A minibinder against a DUF3568 family protein from Paracoccaceae

A glutamine stood at the edge of a hydrophobic pocket on the target, a DUF3568 family protein from Paracoccaceae, where it hydrogen-bonded to a loop of a 73-residue minibinder. All structures and outcomes described here came from computation, and none was measured in an assay.

Target sequence: MRHTLPATLIACFLATSAHAGCRENFAVLGLPLLSQIEYRTQETYRGLGQTTAAKRIAARLQAEGYARVRRSGGVVTALQETSGSGRPQELRFIITEKSGKTTIEAIFTIQQGQVAQNRVVRNELCRLIGTAAG

Starting binder sequence: MNSNNYKNGFGVLDVDGIVERALKELDFELNEEELEEFIAYTAELAEYGLLTEEEAFEKYKKFIKELMEKRKQ

The predicted pose of the binder on its target:
């Protein structure tokens, strides 16, 4: 019973046509050097409560040394201070729960005159969002 | 414990400071046209790949030296 099953191959393709995930939702708003830049993405989880997600993210940000970590309901904010220049970057998570699903939107904002690389920011935002899932 | 560089997990570079260092070292000021070229160059670098602060500084020095040579023509 080691013969190939064509139906299995078709099912694999159909099973992978899914909702957009964190990496696919990534978007960049703004122009380098001319404005601040916002990096945004989101992920949706089933069986995760809004409060649990927010607490986990806030705790992780504190453990990683982010400054001014605050949580108010489903919103978690923090600052990244990269050089002591007084020009920190803002990190914000907006966590909403509806119909047994929790959506975590992450927004990272850099100031005018700062740059970051899209792939690095995308990977880091998705990593931080993923800490909510435990 | 007195560290000004806590985690920079997002890899942010403060380009204004880096370029100011380079301009000062080379005793050069950008004119308006050169500022437009600088903005375009920075947008290109931001898409290129990971850069350290020192790598970015060396690239900006090279860019400025090329502008200096163009002015001599």

The glutamine, Gln80, held the binder's Asn8 and the backbone of Gly9 and Phe10. The Phe10 ring lay among target Tyr66, Leu91, Phe108, Val121, Glu124, Leu125 and Leu128. Further along, the binder's backbone paired with target Gly113 and Val115, and its first two helices met target Leu33. Each variant made a single swap in the running best, initially this design.

A46K put lysine in the binder's second helix, where alanine had grazed target Ala116 and Gln117. With A46K, the predicted affinity stayed where it was. The lysine lay against target Val115 and its backbone bonded to Gln117, while binder Leu50 lost its own bond to that glutamine. Gains and losses may have cancelled, and the swap was not kept.

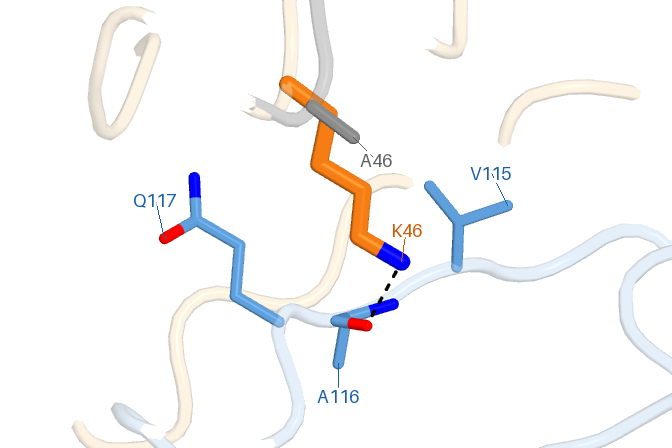
A46K, with the old side chain in gray, the new one in orange, and target Val115, Ala116 and Gln117 in blue. Dashes in these pictures mark polar contacts in a single prediction; the text goes by what most predictions agree on, which may be fewer bonds.

E47I replaced the next residue, a glutamate hydrogen-bonded to target Asn118. Following E47I, the modelled complex was equally stable. Isoleucine found no lasting partner, which suggested that the bond was worth little or was offset by new contacts elsewhere, such as binder Ala46 with target Val115. Glutamate stayed.

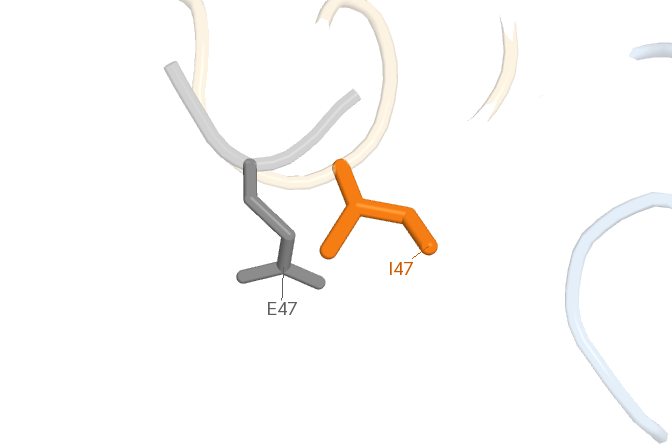
E47I, with no target residue near enough to be drawn.

V12Y enlarged a binder loop valine that rested against target Gln89, Phe108 and Gln114. It would seem that V12Y left the predicted affinity where it was. Tyrosine kept both glutamine contacts but lost Phe108, and binder Asn8 let go of target Gln80 and Thr82. The ring was apparently accommodated without benefit, and valine was retained.

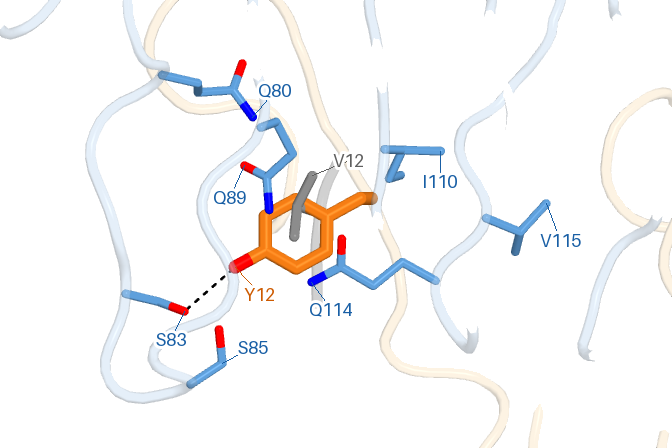
V12Y among target residues including Gln80, Gln89, Ile110 and Gln114.

N4K added a positive charge near the binder's amino terminus, at an asparagine with no steady target contact. Binding computed for N4K was unaltered. Lysine likewise found no partner, probably lying too far away to matter, although binder Leu50 lost its contacts with target Gln117 and Val120. The swap was set aside.

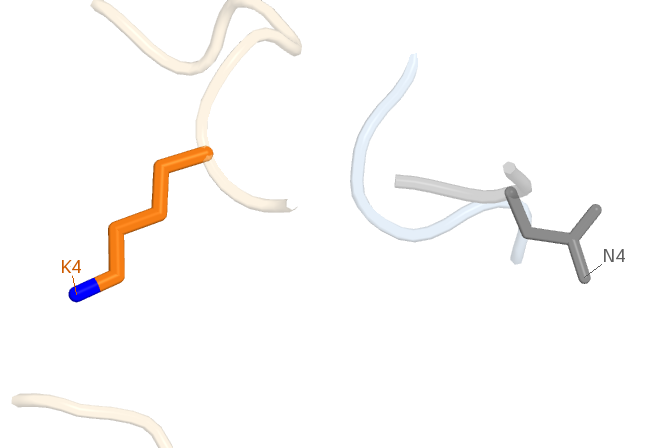
N4K, with no target residue within drawing distance.

G9S gave a side chain to the binder glycine whose backbone bonded to target Gln80. For G9S, the predicted binding verdict was neutral. Serine preserved that bond and touched target Glu124, while binder Lys7 gained a bond to the backbone of target Glu64 and binder Gly49 lost its bond to target Gln117. There seemed to be room for serine but no net reward, so glycine remained.

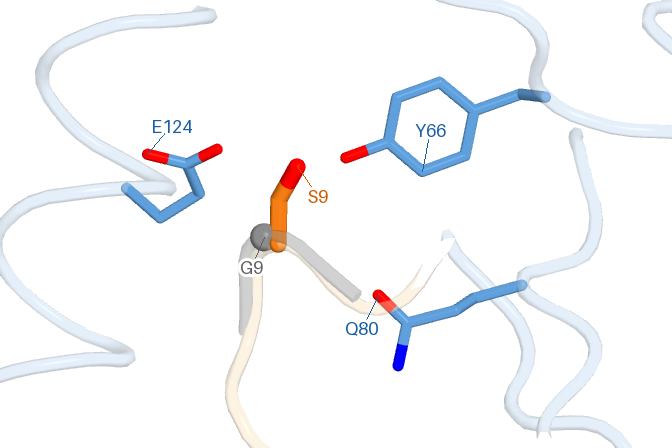
G9S beside target Tyr66, Gln80 and Glu124.

D14V removed a binder loop aspartate that formed a salt bridge with target Arg87. Relative to the running best, D14V seemed to leave modelled complex formation unaffected. Valine leaned on target Ser85 instead. An exposed salt bridge often yields little because both charges are well solvated when apart, which may have applied here. The swap was not carried forward.

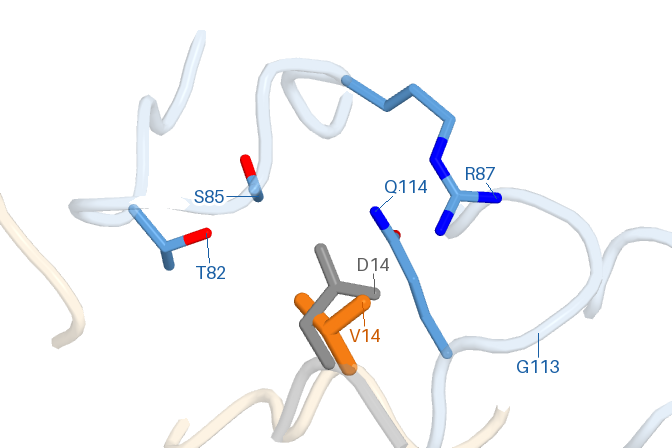
D14V near target Ser85, Arg87, Gly113 and Gln114.

V12H placed histidine where the binder's valine met target Gln89, Phe108 and Gln114. With V12H, the expected affinity did not move. Like tyrosine, histidine kept the glutamines and lost Phe108. Binder Asn8 and Gly9 gave up their bonds to target Gln80, perhaps compensated by a new salt bridge from binder Asp16 to target Arg87. Valine again stayed.

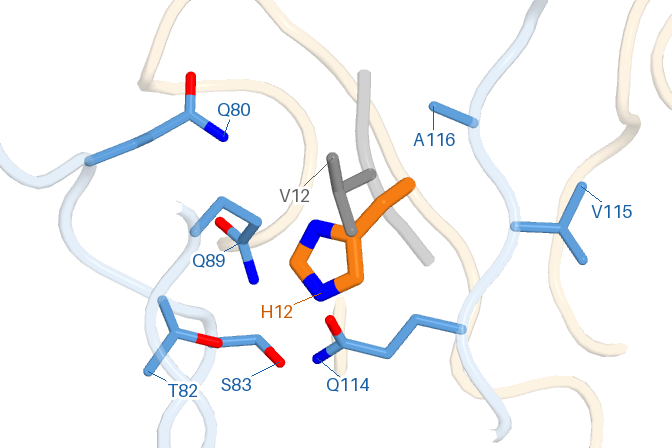
V12H among target residues including Gln80, Thr82, Gln89 and Gln114.

D14P exchanged the aspartate paired with target Arg87 for proline, just ahead of the binder's first helix. Following D14P, the complex was predicted to be far more stable, and this variant became the running best. Proline only brushed target Arg87 and Gly113, but binder Asp16 took over the salt bridge, and binder Ile39 and Thr42 reached target Pro32. Proline restricts the backbone and may have settled the turn into the helix. Neither losing the charge nor gaining the Asp16 bridge seemed sufficient alone, since each had already occurred without benefit.

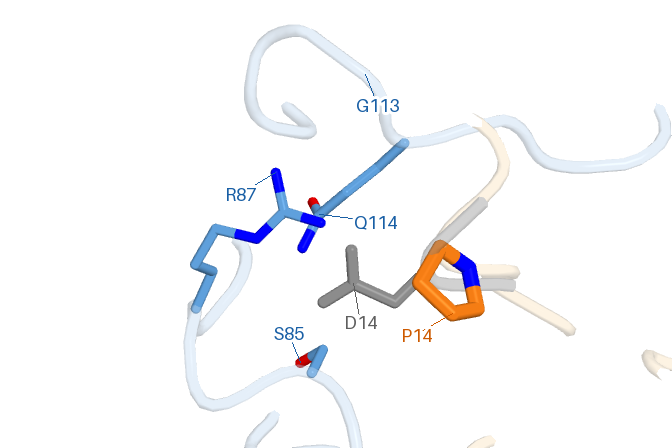
D14P beside target Ser85, Arg87, Gly113 and Gln114.

N5T altered another binder asparagine that had no lasting contact with the target. The computed affinity appeared to remain where it was. Threonine made no contact either and the interface was undisturbed, as expected for a position outside the site. Asparagine was kept.

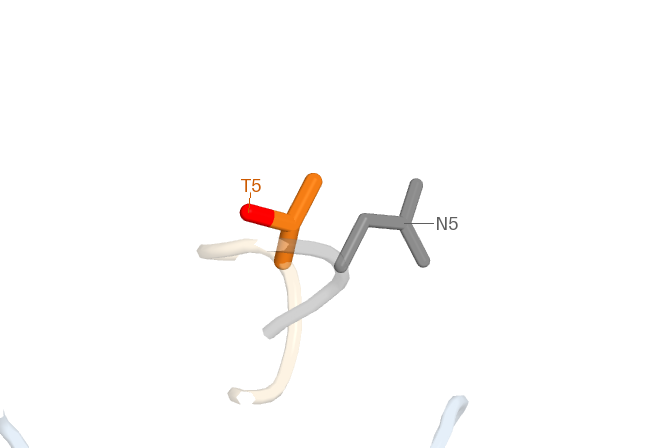
N5T, with no target residue close enough to appear.

V12M substituted a long, flexible side chain for the binder valine lying against target Gln89, Phe108 and Gln114. Binding computed for V12M was far weaker, and the swap was rejected. Methionine kept those partners and added target Thr82, Ile110, Val115 and Ala116, yet binder Asn8 and the Phe10 backbone both lost their bonds to target Gln80. The extra packing probably came at the price of shifting the loop that seated Phe10.

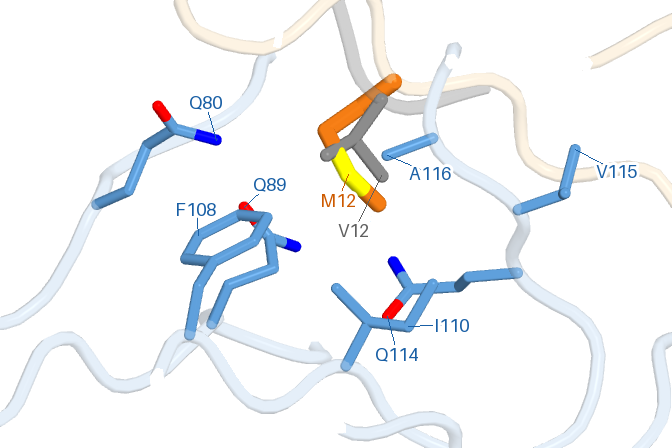
V12M among target residues including Gln80, Gln89, Phe108 and Ile110.

F38L changed a phenylalanine in the binder's second helix that, in the running best, only skimmed target Leu33. For F38L, the predicted verdict on binding was favorable, and the swap was carried forward with Pro14. Leucine settled against Leu33, although binder Ile39 slipped from target Pro32. A smaller, branched side chain may have fitted this nonpolar target loop better than a flat ring.

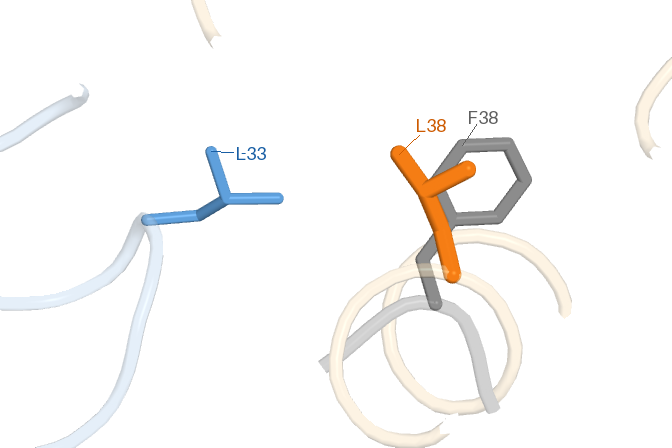
F38L next to target Leu33.

L51G removed the side chain of a binder loop leucine that had no steady partner on the target. Relative to the running best, L51G seemed to favor complex formation in the model, and it too was kept. Glycine made only glancing contact with target Gln117, so the contacts did not explain the gain. Added backbone freedom in this loop was one possibility.

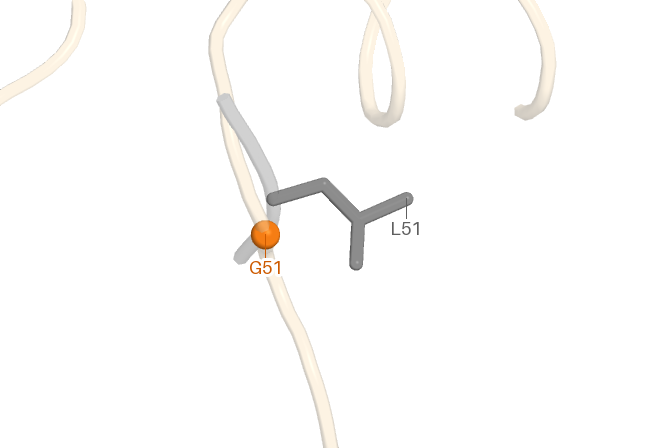
L51G, with no target residue near enough to be shown.

E47Q neutralized the binder glutamate that hydrogen-bonded to target Asn118. With E47Q, the predicted affinity held level. Glutamine made the same bond and nothing else shifted, suggesting that the uncharged asparagine accepted an amide as readily as a carboxylate. The running best kept its glutamate.

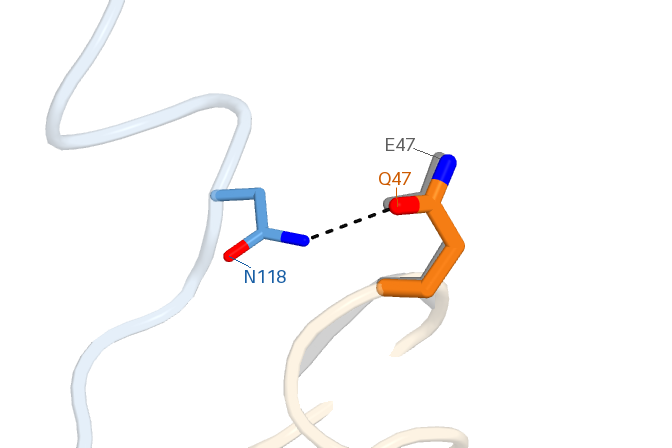
E47Q next to target Asn118.

V12I added a single carbon to the binder valine seated against target Gln89, Phe108 and Gln114. Following V12I, the modelled complex was less stable, and valine stayed. Isoleucine also reached target Thr82, but binder Asn8 and Phe10 lost their bonds to target Gln80, and Phe10 drew away from target Leu128. Methionine had broken the same Phe10 bond, whereas tyrosine and histidine, tried in the starting design, had spared it. Extra bulk that stayed against Phe108 may therefore have displaced the neighboring anchor.

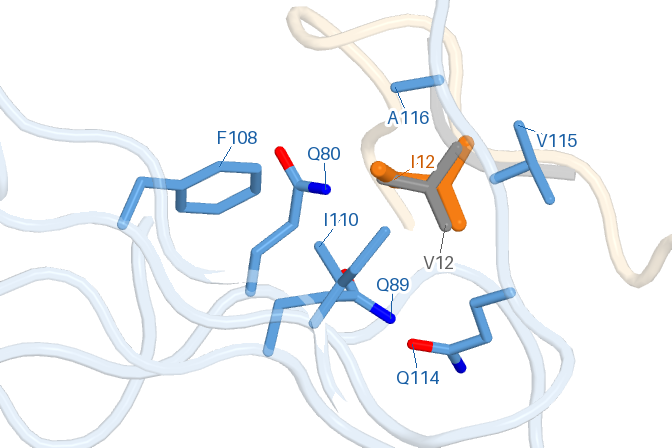
V12I among target residues including Gln80, Gln89, Phe108 and Gln114.

P14Q replaced the binder proline that lightly touched target Arg87 and Gly113. It would seem that P14Q left the expected affinity unchanged, and proline was retained. Glutamine hydrogen-bonded to target Arg87 and Gln114, while binder Tyr6 lost contact with target Glu81, Thr82 and Gly84. Proline was thus not the only good choice here: direct polar bonds, which valine could not offer, may have made up for the lost rigidity.

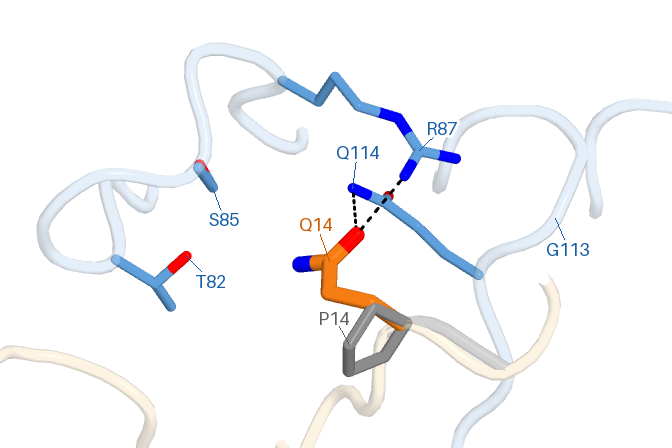
P14Q near target Ser85, Arg87, Gly113 and Gln114.

N5Y introduced an aromatic ring at binder Asn5, which still had no steady target contact. Binding computed for N5Y was unchanged. Tyrosine, like threonine before it, engaged nothing, so even a long side chain seemed to miss the target from here. It was not kept.

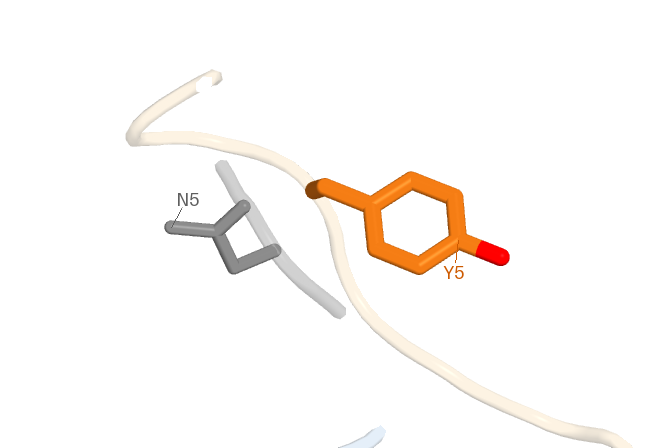
N5Y, with no target residue within drawing distance.

A43L enlarged an alanine of the binder's second helix that just reached target Pro32. For A43L, the computed binding verdict was neutral. Leucine lay against target Pro32 and Leu9, but this packing may have been too peripheral to add stability. Alanine remained.

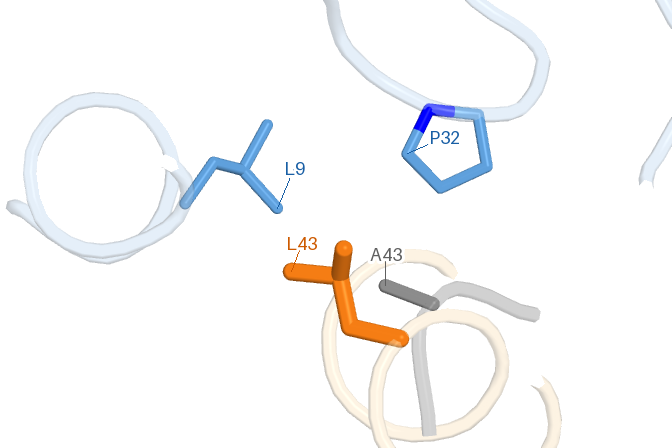
A43L beside target Leu9 and Pro32.

G11L placed leucine between binder Phe10 and Val12, where glycine had grazed target Ala116 and Val115. Relative to the running best, G11L was predicted to disfavor complex formation, and it was dropped. Leucine made only faint contact with those residues and target Gln117. Binder Val12 gained target Ile110, but binder Tyr6 came away from target Glu81, Ser83 and Gly84. The loop probably relied on a backbone shape that glycine adopts more easily.

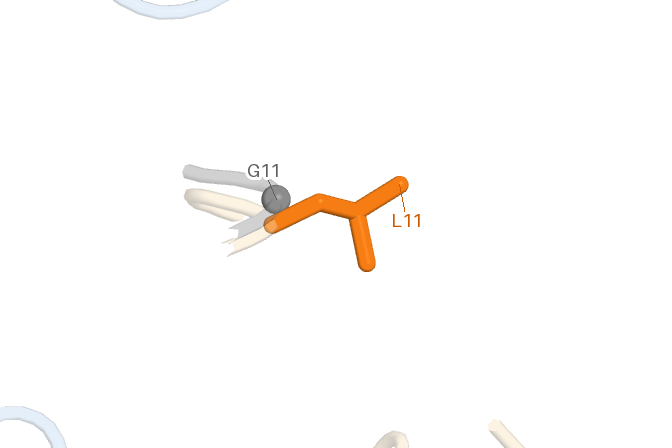
G11L, with no target residue close enough to appear.

The best design overall carried D14P, F38L and L51G. It was predicted to bind far better than the starting design, with a confidently modelled interface.

Final binder sequence: MNSNNYKNGFGVLPVDGIVERALKELDFELNEEELEELIAYTAELAEYGLGTEEEAFEKYKKFIKELMEKRKQ

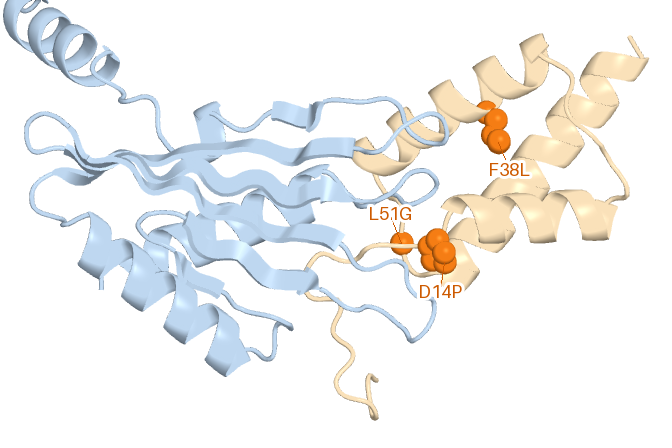
The whole final complex, with the target in pale blue, the binder in pale orange and the side chains that differ from the start as orange spheres.

The predictions favored a binder whose loop seated Phe10 in the target's hydrophobic pocket while keeping its backbone bonded to target Gln80. Glycine suited binder position 11 and a compact valine position 12. Leucine at the former, and methionine or isoleucine at the latter, were the choices to avoid, even where they touched more of the target. On either side, binder Tyr6 lay along target Glu81 to Gly84, and the backbone of binder Leu13, Val15 and Asp16 paired with target Val115 and Gly113.

At binder position 14 the predictions preferred proline to aspartate, with glutamine about as good as proline; in the best design, binder Asp16 supplied the charge facing target Arg87. Against target Pro32, Leu33 and Leu34 they favored an aliphatic surface, with leucine rather than phenylalanine at binder position 38 beside Ile39, and they preferred glycine to leucine at position 51. The swaps tried at binder positions 4, 5, 9, 43, 46 and 47 made little predicted difference.